# Editing a nanobody against a RelE/ParE family toxin

A histidine sits on a helical face of a type II toxin-antitoxin system RelE/ParE family toxin from Actinomycetes, with hydrophobic and charged neighbors around it. Its ring can both pack against other side chains and form hydrogen bonds. This toxin is our target, and the binder is a nanobody.

Target sequence: MTFAISLSGNAQRDFHRAQAYYDAEAPEQTHRFIDEFFATTRLVQDYPHSAPAVRGSARRVSMRIFPYQLWYRIRAEAEVIEVIAVLHHRQDPARIGERLDGSD

Starting nanobody: EVQLVESGGGLVQPGGSLTLSCAASGFLLRDYSMAWYRQAPGKKRELVAYISTELYTLYMKSVKGRFTISRDNAKNSVYLQMNSLRAEDTAVYYCATSNRNTKEGYWGQGTLVTVSS

Predicted complex (target, then binder):
């Protein structure tokens, strides 16, 4: 049994911002970024607890060949993993706390 | 031999429609994500549409609502239905694959779409 994956509204916006960056700067890489994003979500589905919680209940996993991290939380009763952010390595994770407090 | 072959390009009037096809041979498309790219003269190649192995789709903003990507794994093919075509859609259209686990990816030769009155 694997958990279902859900993207929050904020995570969807993050993902589209990253996609737009590659469309502008390196368009041949856009579909590869998308592939690695979904591969990373599958990794989280298979091993949701392997990454420790690092900010509140939020856990973090890095994408394999792109400088982005997926932030997620486990909603165990619903059997859902919620991706709450897709952030570049250099972005300040302070906003993760705000996203955990609100729903989007 | 591994190949992607695009077809269905041609000359069409503004507001018209075309369906592009991308047929894969030498490998099973069901294991690959697929994308349509386009390149107009003097411009960079750009992603048009993407479809994952799980049927998740993405579209560039300017084509969303007008273009539809689909796949038929039984026919080992991917399609791009293009509606409400505009002059700025004129380009060579390419299909491309990616398989993360094998690092293999393939590109077709391209098919020309010209939107002109």

All structures and binding effects here are model predictions, so experiments might show something different. Numbering runs sequentially along each chain, with no antibody scheme, and the histidine is target H31. Each variant is built from and compared with the parent, the best design so far.

## Y50L and K103Q

Editing CDR2 with Y50L and CDR3 with K103Q is predicted to weaken binding. The nanobody gives up an aromatic ring, a hydroxyl and a positive charge. Neither parent nor variant can be placed reliably on the target, so contacts cannot explain the result.

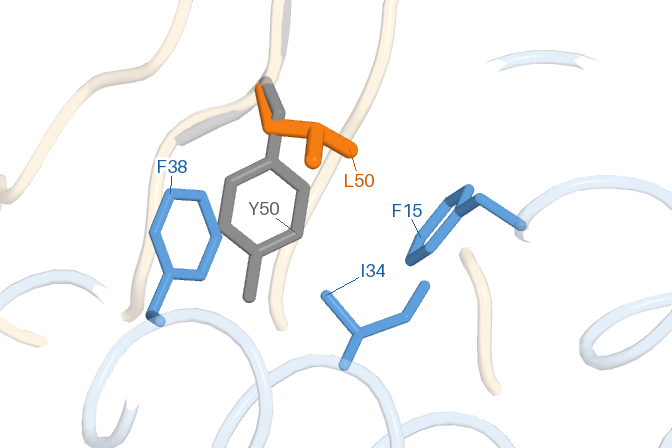
Y50L near target F15, I34 and F38 (blue), with the old side chain (gray) overlaid on the pose of the new one (orange). Only one of the repeated predictions is pictured each time, with dashes for its possible hydrogen bonds; some don't hold up in repeat predictions, and the text doesn't count them.

## Y56R and R100Q

Y56R in CDR2 with R100Q in CDR3 is also predicted to weaken binding. In effect, a positive charge moves from one loop to another, but the binding geometry is too uncertain to show which edit matters.

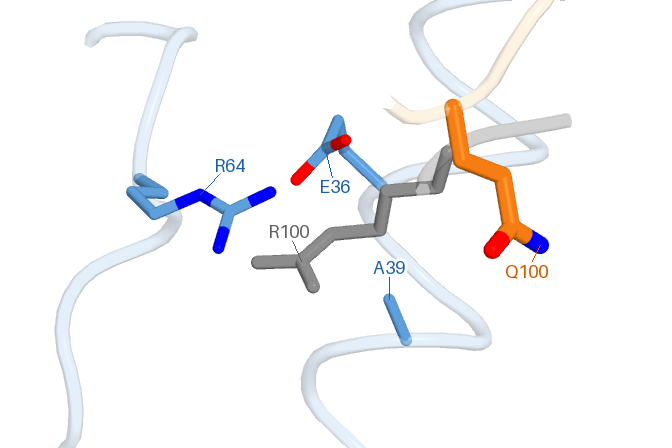
R100Q with target E36, A39 and R64.

## Y50L and E54N

Pairing Y50L with E54N, which removes a negative charge from CDR2, weakens predicted binding. There are again no dependable contacts to read. Y50L is common to this loss and the first, which makes it a suspect without isolating it.

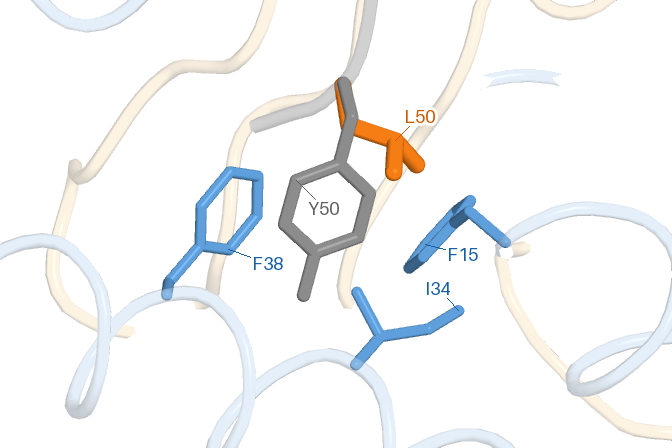
Y50L near target F15, I34 and F38, with the parent overlaid on the variant's pose.

## T97Y and R100K

The CDR3 edits T97Y and R100K are predicted to weaken binding. One adds bulk and the other keeps a positive charge in a different shape. With no trustworthy pose, the cause stays open, and the starting design remains the parent.

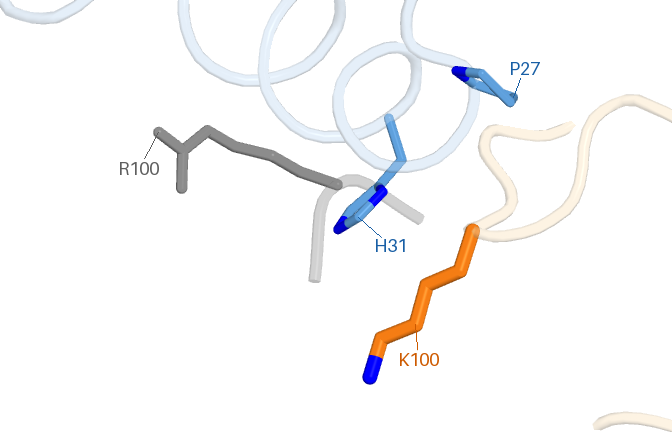
R100K near target P27 and H31, with the parent overlaid on the variant's pose.

## S98Y

S98Y, alone in CDR3, is predicted to strengthen binding. The nanobody now takes a well-defined position, with Y98 lying against target R32, D35 and E36 and hydrogen-bonding to E36. Tyrosine probably suits this charged stretch because it offers a broad ring and a polar tip that reaches farther than serine's. The edit carries forward.

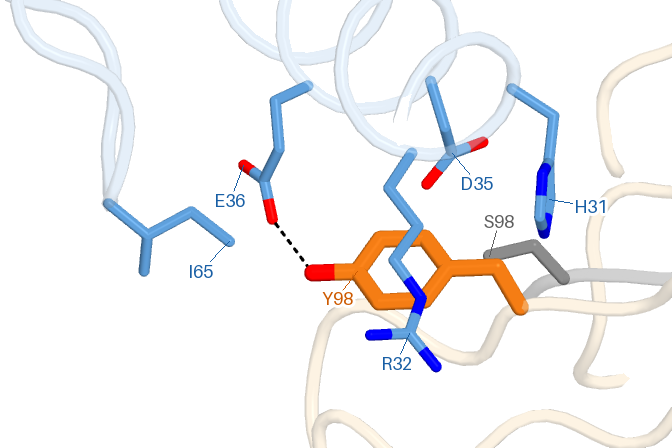
S98Y among target H31, R32, D35, E36 and I65.

## S33K and Y98A

With S33K in CDR1 and Y98A in CDR3, predicted binding weakens sharply, and the pose becomes uncertain. In the parent, S33 hydrogen-bonds to target D35, which the binder's Y98 also touches. Alanine removes that useful ring, and lysine may be too long to replace serine despite its complementary charge.

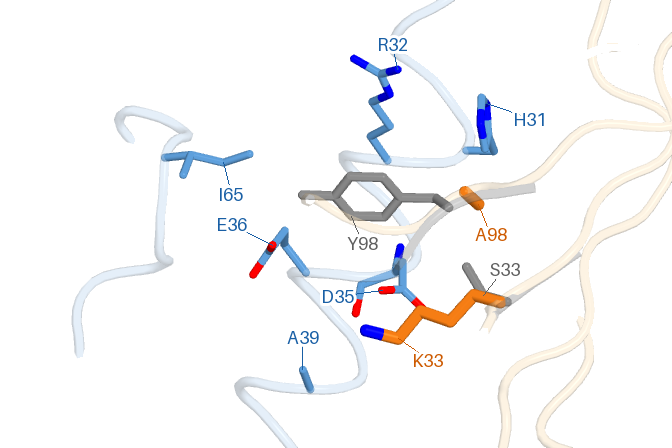
Y98A and S33K on the parent's pose, with target H31, R32, D35, E36, A39 and I65.

## R100W and K103I

R100W and K103I, both in CDR3, are predicted to weaken binding greatly. The parent's R100 forms a salt bridge with target E36, though it sits near the like-charged R64, and its K103 rests against target I65. The variant has no reliable placement. Hydrophobic replacements may fit poorly along this largely charged edge.

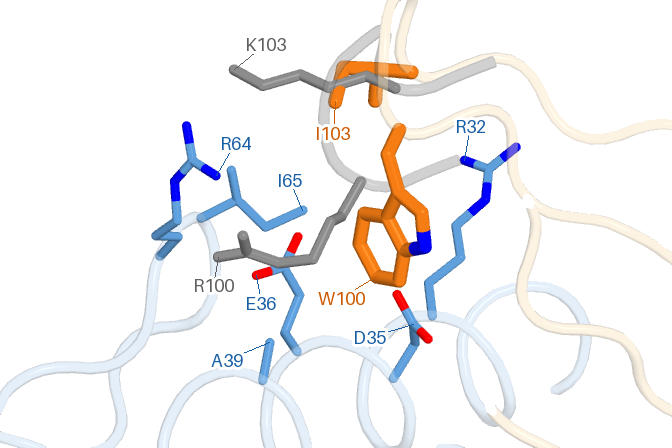
R100W and K103I on the parent's pose, with target R32, D35, E36, A39, R64 and I65.

## Y56D and K103N

Together, Y56D and K103N are predicted to strengthen binding. Binder D56 keeps the tyrosine's contact with target F38 and adds a salt bridge to R42. At binder position 103, asparagine trades contact with target I65 for a hydrogen bond to R64. Either edit could help by suiting a nearby arginine, and both join the parent.

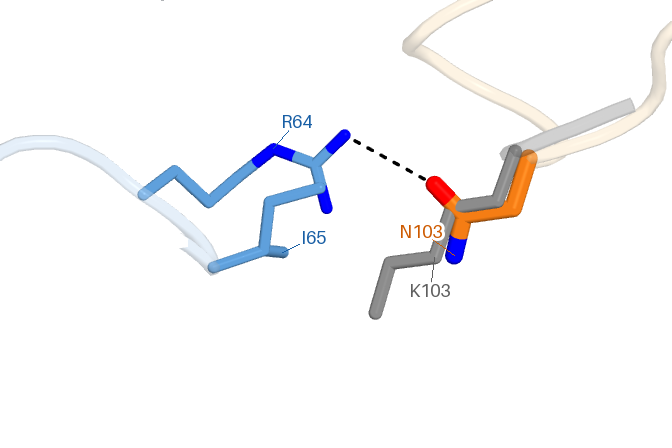
K103N beside target R64 and I65.

## A96H and G105D

A96H and G105D in CDR3 strengthen predicted binding further. Where alanine only packed against target H31, binder H96 also hydrogen-bonds to it. Binder G105 merely grazed target R32, whereas D105 forms a salt bridge with it and touches target E28.

Nearby contacts shift too: binder S33 gains a hydrogen bond to target H31, while binder Y37 loses one to that residue and Y98 loses its bond to target E36. The gain may reflect this whole rearrangement. Both edits are kept.

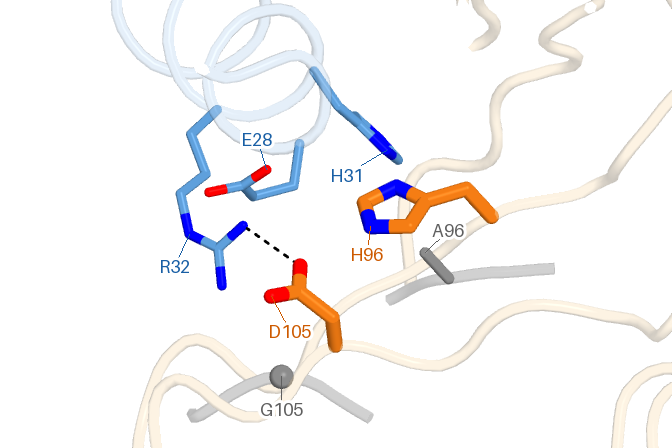
A96H and G105D with target E28, H31 and R32.

## Y50E and E104R

Combining Y50E with the CDR3 edit E104R is predicted to weaken binding severely. The parent's Y50 spans target H31, I34, D35 and F38 and hydrogen-bonds to D35, while its E104 only brushes target R32. The variant lacks a dependable pose, plausibly because glutamate removes the ring and brings a negative charge toward target D35.

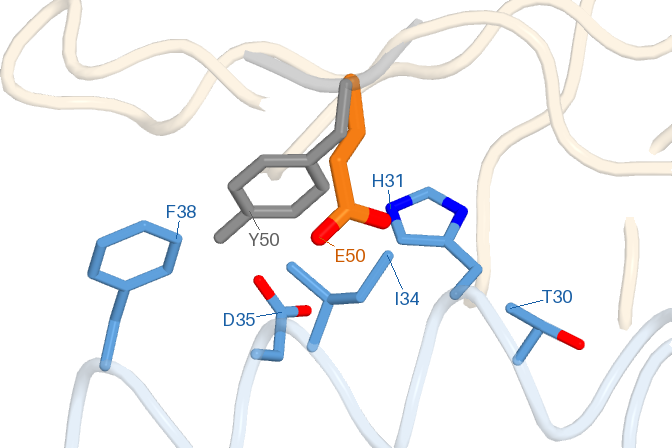
Y50E on the parent's pose, with target T30, H31, I34, D35 and F38.

## M34N

M34N in CDR1 leaves predicted binding about the same. Both residues make only marginal contact with target H31, which may explain the tolerance. Elsewhere, binder R100 gains contacts as N103 loses its hydrogen bonds to target R32. The parent keeps M34.

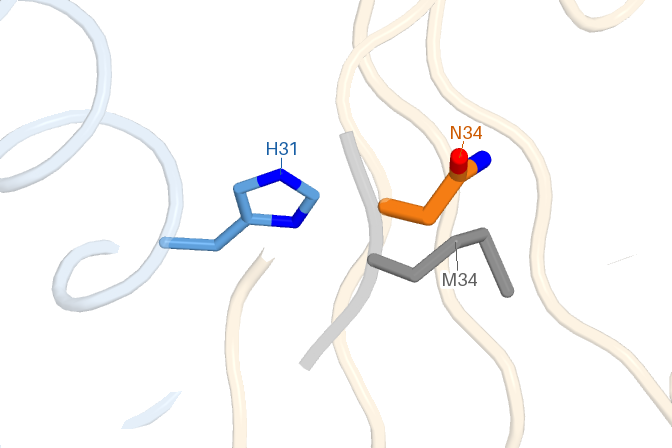
M34N beside target H31.

## Y50D and T97L

Y50D with T97L is predicted to weaken binding by a wide margin, leaving the placement uncertain. Binder T97 hardly meets target H31, so suspicion falls mainly on Y50D. Like glutamate, aspartate would give up the ring's packing and could repel target D35.

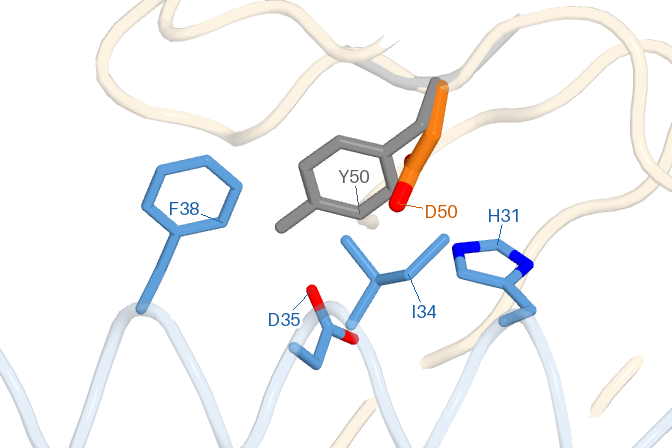
Y50D on the parent's pose, with target H31, I34, D35 and F38.

## A35N and T97N

Introducing A35N in CDR1 and T97N in CDR3 greatly weakens predicted binding. Binder A35 sits against target H31, but N35 scarcely touches it, and N97 makes no lasting target contact. Binder S33 also loses its hydrogen bond to H31. The larger, polar N35 may disturb a close fit around the histidine.

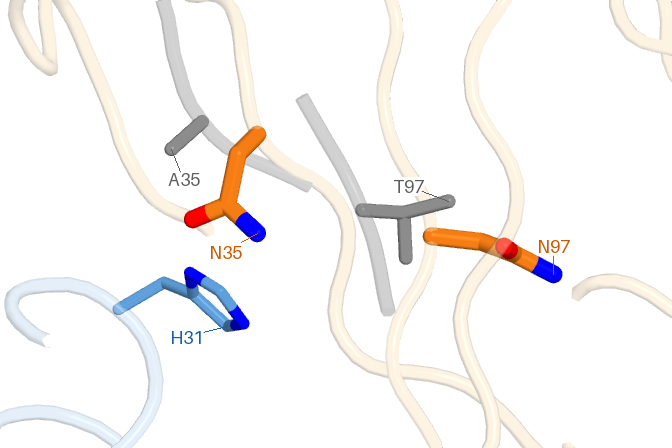
A35N and T97N with target H31.

## S33T and D56L

S33T and D56L are predicted to weaken binding sharply, and no clear pose emerges. Leucine cannot keep the salt bridge from binder D56 to target R42. Threonine retains a hydroxyl, but its methyl might disturb the hydrogen bonds that binder S33 makes to target H31 and D35. Either edit could be responsible.

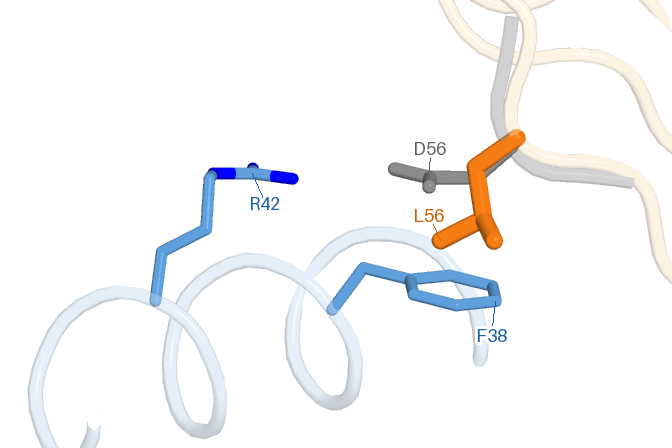
D56L on the parent's pose, with target F38 and R42.

## D56E and L58H

The CDR2 pair D56E and L58H is predicted to strengthen binding. Binder E56 preserves the contact with target F38 and the salt bridge to R42. Binder H58 lies against target F15 and I34, as leucine did, and adds a hydrogen bond to target Q19, which also gains one from the backbone of binder L47. Adding polar contacts while retaining packing may explain the gain. Both edits carry forward.

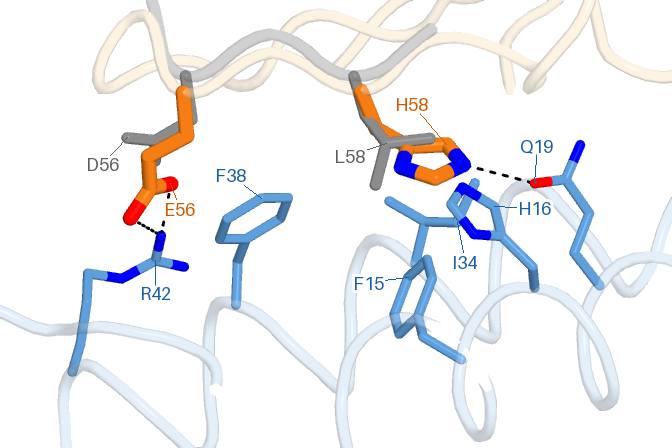
L58H and D56E with target F15, H16, Q19, I34, F38 and R42.

## M34F and Y50R

With M34F and Y50R, binding is predicted to weaken greatly. Binder F34, like methionine, only skims target H31. Binder R50 forms a salt bridge with target D35 but loses the tyrosine's contact with F38, and the backbone of binder L47 loses its hydrogen bonds to target Q19 and D23. The new charge pair apparently cannot make up for the disturbed fit.

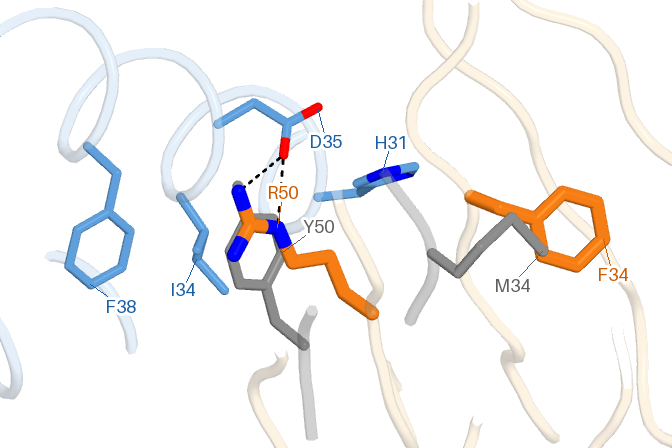
Y50R and M34F with target H31, I34, D35 and F38.

## A35V and E54A

A35V with E54A is predicted to weaken binding severely. Binder V35 still touches target H31, but binder Y37 no longer packs against it, and A54 loses the glutamate's contact with target R42. Crowding at the histidine and removing an acid near the arginine are both plausible causes. The parent stands.

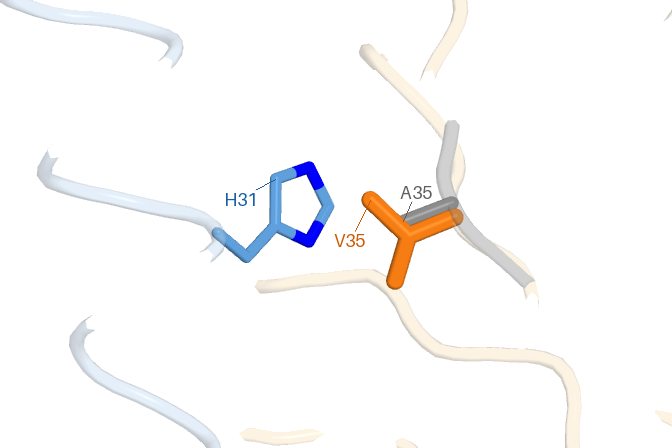
A35V beside target H31.

## The final design

The best design carries Y56E, L58H, A96H, S98Y, K103N and G105D, and is predicted to bind far more strongly than the start.

Final nanobody: EVQLVESGGGLVQPGGSLTLSCAASGFLLRDYSMAWYRQAPGKKRELVAYISTELETHYMKSVKGRFTISRDNAKNSVYLQMNSLRAEDTAVYYCHTYNRNTNEDYWGQGTLVTVSS

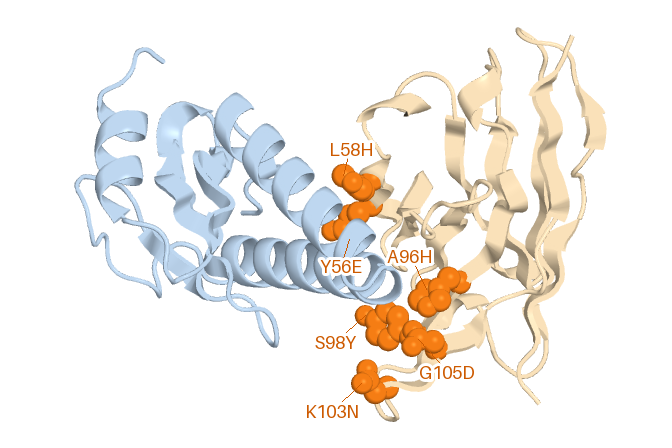
The whole complex, with the target pale blue, the binder pale orange and side chains that differ from the start as orange spheres.

## What this target wants from a binder

The predictions favor a close fit around target H31: small residues at binder positions 33 and 35, with the rings of Y37, Y50, H96 and Y98 alongside. Tyrosine at 98 is the only gain isolated by a single edit. Tyrosine also appears preferred at 50, where it covers target I34 and F38 and hydrogen-bonds to D35. Framework residue L47 adds packing and backbone hydrogen bonds.

Around that center, the favored designs place acids at binder positions 56 and 105, facing target R42 and R32 respectively. Binder H58 and N103 supply hydrogen bonds, and R100 pairs with a target acid, D35 in the final model.

The predictions argue against replacing binder Y50 or Y98, enlarging S33 or A35, and removing the charges at 54, 56 or 100. These cautions come from paired edits, so each position's share remains an inference.